Mutating an antibody Fv against a Nocardia phosphopantetheine-binding protein

Target, Nocardia phosphopantetheine-binding protein: MSERSLSGTAAETIVREALRGFADEAQIRGIEPDEPIREILELDSIDYLTFVERVSAALGERIDEEQYPPVATIRSWTQLVGEMGGGPGDQAPADGDR

Starting heavy and light chains, each numbered sequentially: VH: QVQLQESGPGLVKPSETLSLTCTVSGGSSPDDVELWGWIRQPPGKGLEWIGSILNGRRTFYNPSLKSRVTISVDTSKNQFSLKMNSMTAADTAVYYCARETFRYYFSDSERRKELKSYWGQGTLVTVSS VL: QSALTQPPSVSGAPGQRVAISCTGSSANIGAGDSVHWYQQLPRTAPKLLIYGNSNRASGVPDRFSGSQSGTSASLVITGLQPEDEADYFCQSAEFIDQNAVFGTGTKVTVL

Folding the sequences together gives this model.
């Protein structure tokens, strides 16, 4: 069975595009995977909530606060996005069938 | 450029529901952070925030009004709506819709957050038997 | 929810300096909430003057300035002009779960 999540590249693209407007495009492209994005971009609470809402919109999935990575980085958010994204071959397990 | 216009009844009977619509013309960038709000002002008195919608998705309400207020947005019509149940004479006020946008600018190795605030002209709602 | 306290009125002659205080608490201004200032001319909607404590909105003359210290904020008008006669409101801006707390308002009279 092929991969059931978004590719790492597609997931990372979603995360970086959700940062649009908070820094110039070159700065966003240059963020290293483990840099703490809230600190380096100086995101306030509304900025961070906006970022999360953009990621949620791109996925079509609600992201609850309990799911937020404890440290917000390109890597941690890319991992969450990849796990939440569904591929064409991904089907719900038995519980949803009943 | 950005224009907001409130519409709705000017007279409401006690215990009835107020329904107002704010229509917005003029666009915004998808990069902007937007906060839409309803604010009211009783005649001769101060401003009271009623509720807001962040980015068309997340709502916030004044706790003192929350039990009887519903706000919503129809993004396809650029419309922002207010419903307030159980109106009383104390709710007589001018009702404003407002839109605030936050934008960052990057120059001289500085990052500056700019706020722009747009208000409708307001509509007087009188609650009278 | 709770209002920020402002003096009900201040007055000055043309050319003078007036200051309007905006007193909050440790729960709002003292917790780091930014303060915005609005001017409201008679029978008009409020207009943004100052945002983020001290930034002038586009088109606002530099005779308007804002500051914040502790649990209070201040709007200063220098070189007072007849057209500055209006009501002025401060607002504490909360980010999430917000109450956009407005001040009680100050009428500025130009003598």
């Amino acid at each position: 069975m092929s991969e059931r999540s978004l590719s790492g590249t597609a997931a990372e693209t979603i995360v970086r595009e959700a940062l649009r407007g908070f820094a110039d495009e070159a700065q966003i492209r240059g963020i290293e995977p483990d840099e703490p994005i809230r600190e380096i971009l100086e995101l306030d609470s509304i900025d961070y909530l906006t970022f999360v809402e953009r990621v949620s919109a791109a996925l079509g999935e609600r992201i609850d606060e309990e799911q937020y990575p404890p440290v917000a980085t390109i890597r941690s958010w890319t991992q969450l996005v990849g796990e939440m994204g569904g591929g064409p071959g991904d089907q719900a397990p038995a519980d949803g069938d009943r | 450029q950005v224009q907001l216009q409130e519409s709705g009844p000017g007279l409401v009977k006690p215990s009835e529901t107020l329904s107002l619509t704010c229509t917005v013309s003029g666009g915004s960038s998808p990069d902007d952070v937007e906060l839409w709000g309803w604010i009211r002002q009783p005649p001769g008195k101060g401003l009271e925030w009623i509720g807001s919608i962040l980015n068309g998705r997340r709502t916030f309400y004044n706790p003192s009004l929350k039990s009887r207020v519903t706000i919503s947005v129809d993004t396809s019509k650029n419309q922002f709506s207010l419903k307030m149940n159980s109106m009383t004479a104390a709710d007589t006020a001018v009702y404003y819709c407002a839109r605030e946008t936050f934008r960052y600018y990057f120059s001289d190795s500085e990052r500056r957050k700019e706020l722009k605030s747009y208000w409708g002209q307001g509509t007087l709602v009188t609650v009278s038997s | 929810q709770s209002a920020l306290t402002q003096p009900p009125s201040v007055s000055g002659a043309p050319g003078q300096r007036v200051a309007i205080s905006c007193t909050g608490s440790s729960a709002n201004i003292g917790a780091g909430d930014s303060v915005h200032w609005y001017q409201q001319l008679p029978r008009t909607a409020p207009k943004l003057l100052i945002y983020g404590n001290s930034n002038r909105a586009s088109g606002v003359p530099d005779r308007f300035s804002g500051s914040q210290s502790g649990t209070s904020a201040s709007l200063v008008i220098t070189g007072l002009q007849p057209e500055d006669e209006a009501d002025y409101f401060c607002q504490s801006a909360e980010f999430i779960d917000q109450n956009a707390v407005f001040g009680t308002g100050t009428k500025v009279t130009v003598l």

All structures and binding outcomes here were computed, not measured.

Round 1. Heavy P30V and Y104L were tried together. Pro30 had no steady contact, while Tyr104, in CDR-H3, lay against target Phe22 and hydrogen-bonded to Asp47. Predicted binding decreased, and the starting design remained the running best. No reliable pose emerged. Leucine lacks tyrosine's ring and hydroxyl, a plausible cost, but the proline change may also have mattered.

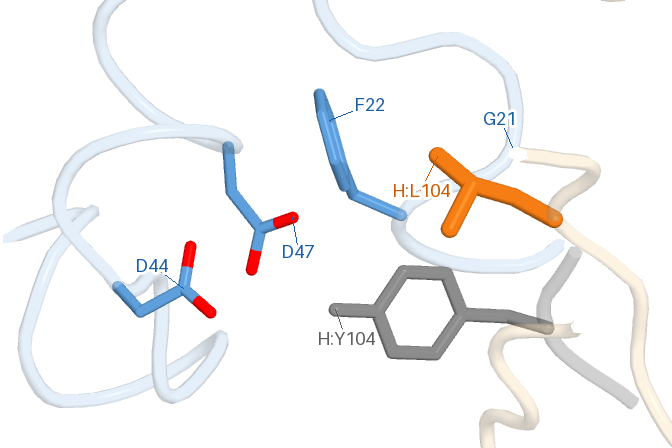
Heavy Y104L near target Phe22 and Asp47, with the old side chain gray, the new one orange and target residues blue. In every panel, a dashed line is a polar contact in that particular model; a bond that most other predictions lack is treated as absent in the text.

Round 2. This round combined heavy R58E and R111K with light F95Y. Arg58 had grazed target Glu53, Arg111 formed a salt bridge with Asp47, and Phe95 rested on Ile46. The variant was predicted to bind about as well as the running best and was set aside. Glu58 paired with target Arg62, Lys111 traded its salt bridge for hydrogen bonds to the Phe22 and Leu41 backbone, and Tyr95 stayed on Ile46. Gains and losses may have cancelled.

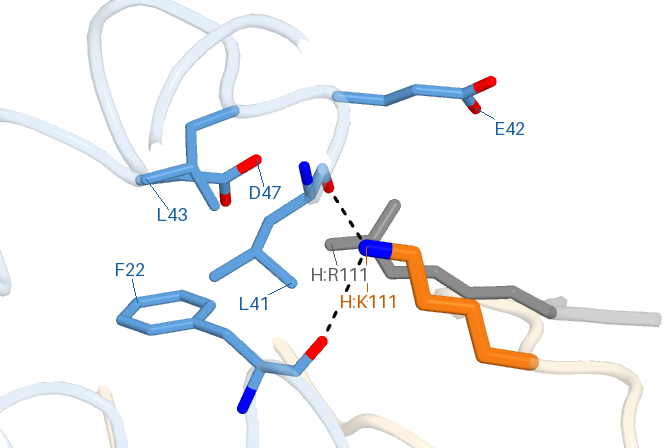
Heavy R111K with target Phe22, Leu41 and Asp47.

Round 3. Heavy E34Y changed a residue without steady contacts, and heavy F106Y one that lay against target Ala23 and Asp24. The modelled binder held the target less firmly, and both mutations were dropped. The pose was too uncertain to show whether the bulk at position 34 or the hydroxyl at 106 was responsible.

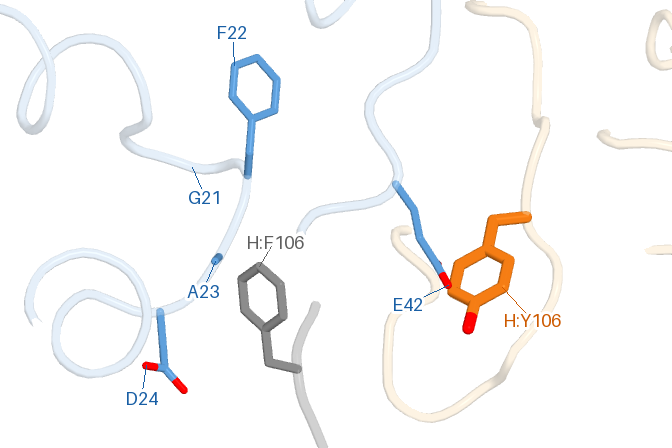
Heavy F106Y laid onto the earlier pose, near target Ala23 and Asp24.

Round 4. Heavy P30M came with Y104E and F106R. Pro30 had no regular partner, Tyr104 touched target Phe22 and Asp47, and Phe106 touched Ala23 and Asp24. The computed change in binding was a decrease, so none was kept. There was no dependable pose, though replacing aromatic rings with charges, including an acid near target Asp47, was a likely liability.

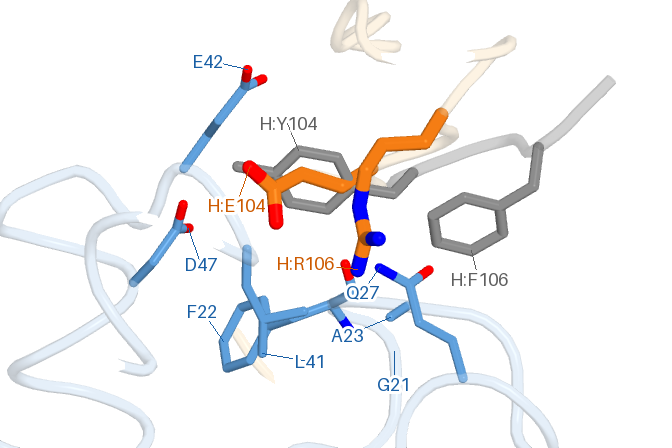
Heavy Y104E and F106R laid onto the earlier pose, near target Phe22, Ala23 and Asp47.

Round 5. Heavy P30L was paired with N55G in CDR-H2. Pro30 made no lasting contact, whereas Asn55 hydrogen-bonded to target Glu53. Relative to the running best, the pair was predicted to bind worse and was discarded. No pose could be trusted. Glycine cannot supply that side-chain hydrogen bond, and losing proline may have loosened CDR-H1, but Pro30 was never changed alone.

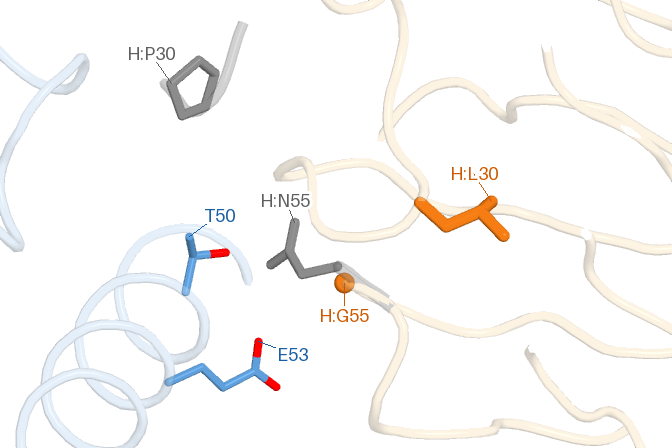
Heavy N55G and P30L laid onto the earlier pose, with target Thr50 and Glu53.

Round 6. Heavy Y104F removed the hydroxyl from the residue contacting target Phe22 and Asp47, and heavy K113R replaced the lysine salt-bridged to Asp44 and Asp47. The modelled binder held the target about as firmly, leaving the running best unchanged. Phe104 lay against target Phe22 and Thr50, and Arg113 kept the lysine's partners. This suggested that the ring and the positive charge mattered more than the exact residues.

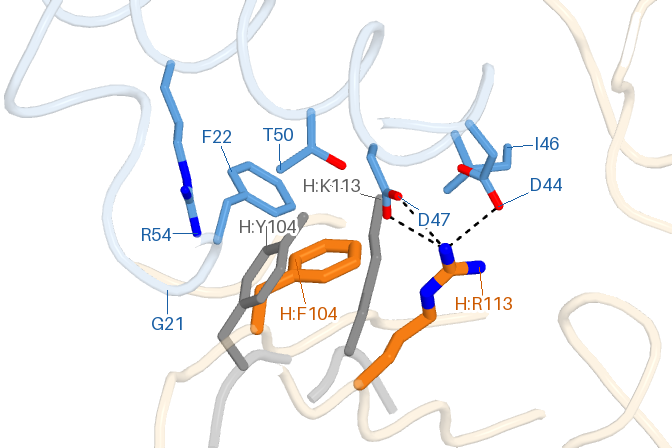
Heavy Y104F and K113R near target Phe22, Asp44, Asp47 and Thr50, with the old binder laid onto the new pose.

Round 7. Heavy L54F altered a CDR-H2 residue resting on target Leu49, and light Q98M a CDR-L3 residue without steady contacts. Predicted binding rose sharply, and this became the running best. Phe54 spread across target Ile46, Leu49, Thr50 and Glu53, while Met98 met Ser45, Ile46 and Leu49. Heavy Arg58 gained a salt bridge to Glu53 but came near Arg62, and light Phe95 left Ile46. Fuller coverage of this helix's exposed hydrophobic face probably helped, though neither mutation was isolated.

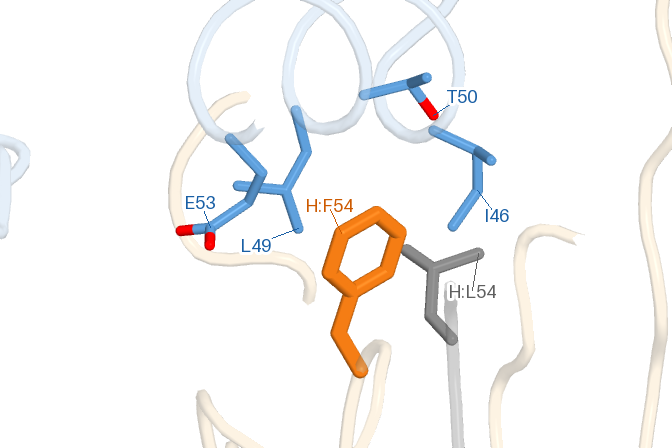
Heavy L54F with target Ile46, Leu49, Thr50 and Glu53.

Round 8. Next came heavy F106H and light F95T. Phe106 lay on target Ala23 and Asp24, and Phe95 now sat against Arg38, Leu43, Asp44 and Ser45. The variant was expected to bind much like the running best and was not retained. His106 had no steady contact, and Thr95 made a backbone hydrogen bond with target Ser45. Neither phenylalanine appeared essential here.

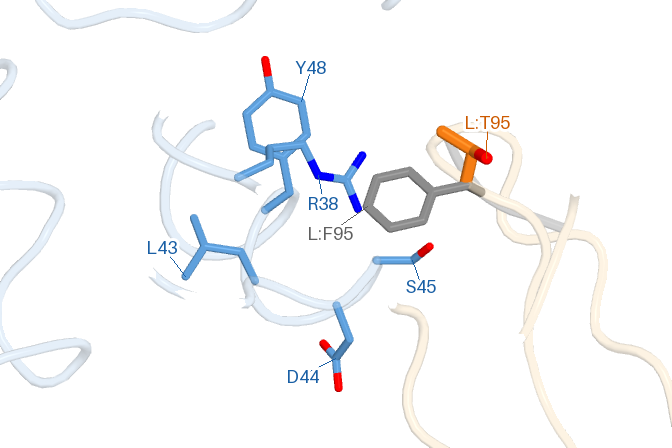
Light F95T with target Arg38, Leu43, Asp44 and Ser45.

Round 9. Heavy W36L and R58S were combined with light D97T. Trp36 had no steady contact, and Asp97 only brushed target Glu65. Arg58 lay on target Leu49, paired with Glu53 and hydrogen-bonded to the Ile63 backbone, but sat near the like-charged Arg62. The modelled binder held the target more firmly, and all three mutations entered the running best. Ser58 just grazed target Arg62, while Leu36 and Thr97 added no contacts. Heavy Asn55 engaged Glu53, and heavy Phe60 settled on Glu65. Relief of charge repulsion may have contributed, although round 2 had also removed this arginine, in another background, without net gain.

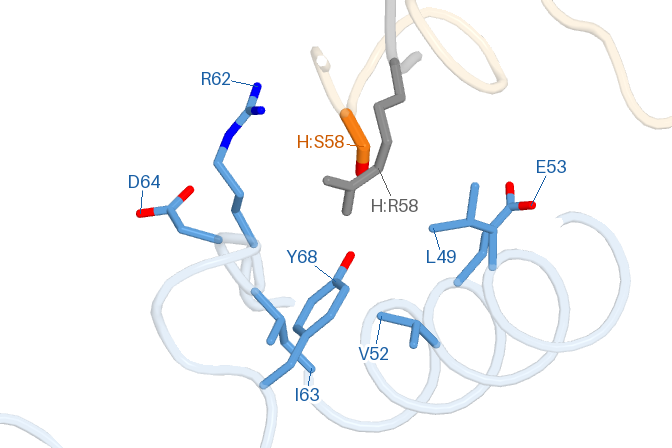
Heavy R58S with target Leu49, Glu53, Arg62 and Ile63.

Round 10. The mutations were heavy F60Y, Y104T and K113Y. Phe60 rested on target Leu49 and Glu65, Tyr104 contacted Phe22 and Asp47, and Lys113 bridged Asp44 and Asp47. Computed binding decreased, so the running best stood. Tyr60 added a hydrogen bond to target Tyr68, but Thr104 retained only Phe22, and Tyr113 scarcely reached the aspartates. Light Asp33 also lost a salt bridge to target Arg38. Leaving the acidic patch without these partners probably outweighed the new bond.

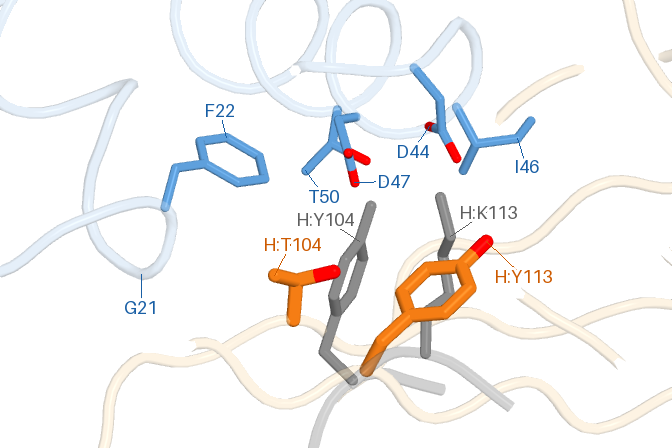
Heavy Y104T and K113Y with target Phe22, Asp44 and Asp47.

Round 11. Heavy Y104D replaced the tyrosine on target Phe22 and Asp47, and light E94S a glutamate that skimmed Ser45. The pair was predicted to bind far worse than the running best and was dropped. Ser94 still skimmed Ser45, but Asp104 put a negative charge beside target Asp47. Light Asp33 lost its links to Arg38 and the Ser45 backbone. Repulsion and the missing ring were the likeliest causes.

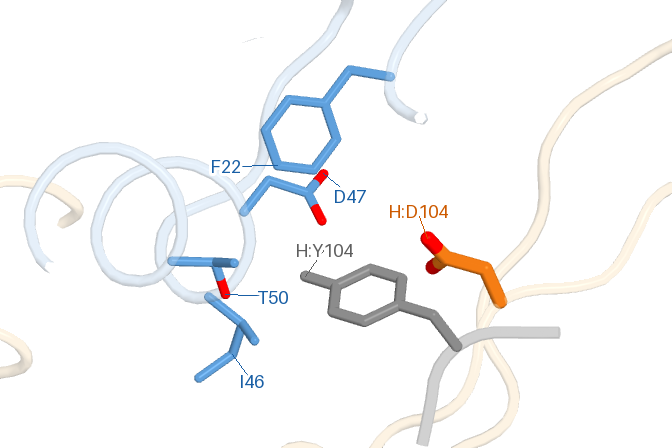
Heavy Y104D with target Phe22 and Asp47.

Round 12. Heavy L35F, Y104R and R111K came together. Leu35 had grazed target Ile46, while Tyr104 and Arg111 each contacted Phe22 and Asp47, the arginine through a salt bridge to the latter. The modelled binder held the target far less firmly, and nothing was kept. No credible pose was found. R111K had seemed tolerated in round 2, so suspicion fell on the lost ring at 104 or the added bulk at 35.

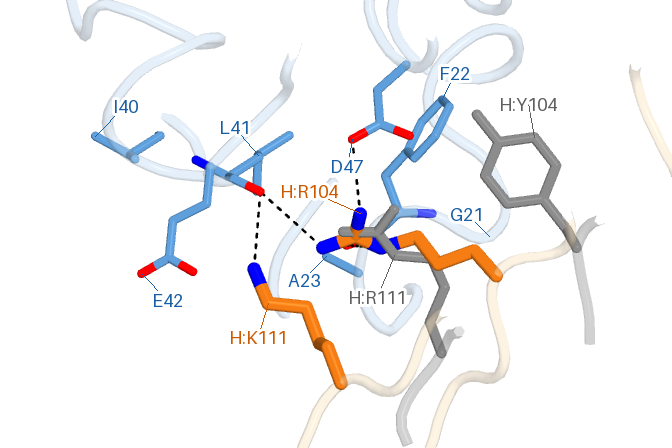
Heavy Y104R and R111K near target Phe22, Leu41 and Asp47.

Round 13. Heavy V33T and R57N were joined by light E94N. Val33 lightly touched target Ile46 and Thr50, and Glu94 brushed Ser45. Arg57 had a salt bridge to target Glu53 and a backbone hydrogen bond with Arg62. Predicted binding fell steeply, and the running best stayed. Asn57 made only a hydrogen bond to Glu53, Thr33 grazed Thr50, and Asn94 lay on Ser45. The pose shifted, separating heavy Phe60 from target Glu65 and light Asp33 from Arg38. Arg57 may have been an anchor, though light Glu94 had also been replaced in round 11's large decline.

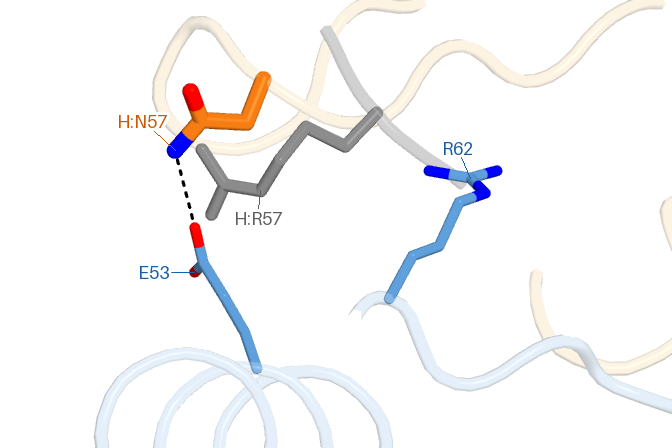
Heavy R57N with target Glu53 and Arg62.

Round 14. Heavy F54G was tried with light F95V and I96M. Phe54 covered target Ile46, Leu49, Thr50 and Glu53; Phe95 lay on Arg38 and bonded to it through the backbone; Ile96 brushed Arg38 and Pro70. The variant was expected to bind worse than the running best and was discarded. Gly54 merely grazed Glu53, and heavy Asn55 and Arg57 lost their bonds to that glutamate. Val95 kept the backbone bond, and Met96 stayed peripheral. Losing the ring at 54 probably cost most, despite new packing by heavy Val33 and Leu35.

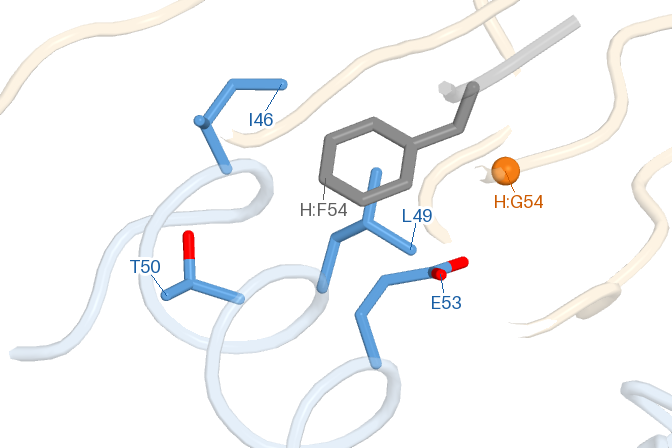
Heavy F54G with target Ile46, Leu49, Thr50 and Glu53.

Round 15. Light I96T was paired with light M98Q, restoring the original glutamine. Ile96 skimmed target Arg38 and Pro70, and Met98 lay on Ser45, Tyr48, Leu49 and Tyr68. The modelled binder held the target more firmly and became the running best. Thr96 grazed Arg38, Gln98 kept methionine's partners except Tyr68, and heavy Tyr104 gained packing on Thr50. These contacts did not clearly explain the gain, but methionine's dispensability pointed to Phe54 as the main contributor in round 7.

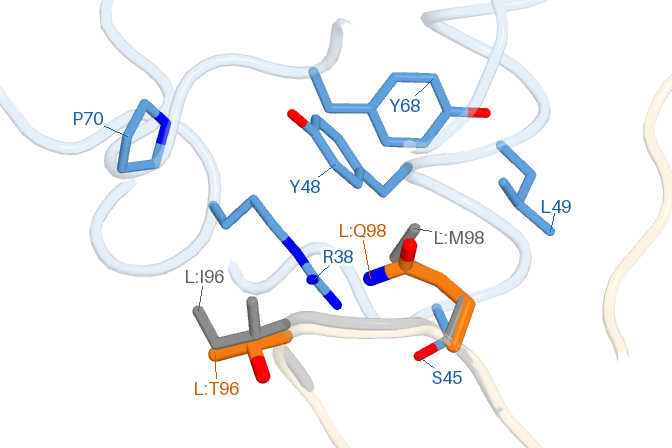
Light M98Q and I96T with target Arg38, Ser45, Tyr48, Leu49 and Tyr68.

The overall best design carried heavy W36L, L54F and R58S with light I96T and D97T. It had a confidently modelled interface and was predicted to bind far better than the start.

Final sequences: VH: QVQLQESGPGLVKPSETLSLTCTVSGGSSPDDVELLGWIRQPPGKGLEWIGSIFNGRSTFYNPSLKSRVTISVDTSKNQFSLKMNSMTAADTAVYYCARETFRYYFSDSERRKELKSYWGQGTLVTVSS VL: QSALTQPPSVSGAPGQRVAISCTGSSANIGAGDSVHWYQQLPRTAPKLLIYGNSNRASGVPDRFSGSQSGTSASLVITGLQPEDEADYFCQSAEFTTQNAVFGTGTKVTVL

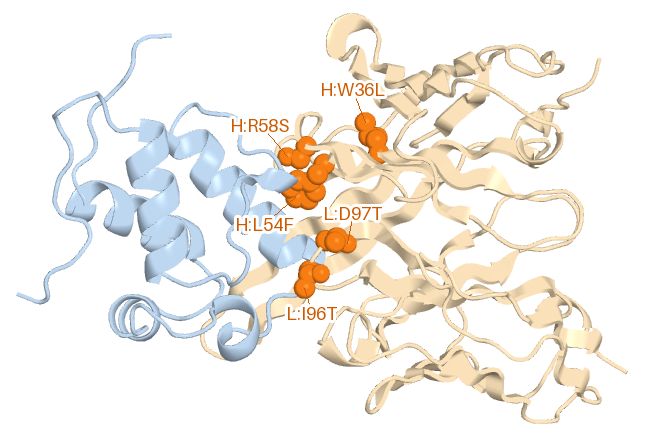
The final complex, with the target pale blue, the binder pale orange and side chains that differ from the start as orange spheres.

For this target, the predictions favored hydrophobic cover over Ile46, Leu49 and Thr50, supplied by heavy Phe54 with Phe60 and Phe102 alongside. They also favored an aromatic ring at heavy 104 against target Phe22: phenylalanine was tolerated, whereas every variant with a non-aromatic residue there fared worse, always alongside other mutations.

Around that core, the models favored complementary charges: lysine or arginine at heavy 113 for target Asp44 and Asp47, heavy Arg57 with Asn55 at Glu53, and light Asp33 for Arg38. Small polar residues suited heavy 58 and light 96 and 97, glutamine served at light 98, and heavy 106 and light 95 seemed more forgiving. The predictions argued against an acid beside target Asp47 or stripping the side chain from heavy 54 and, more tentatively, against a positive charge near target Arg62 or replacing heavy Pro30.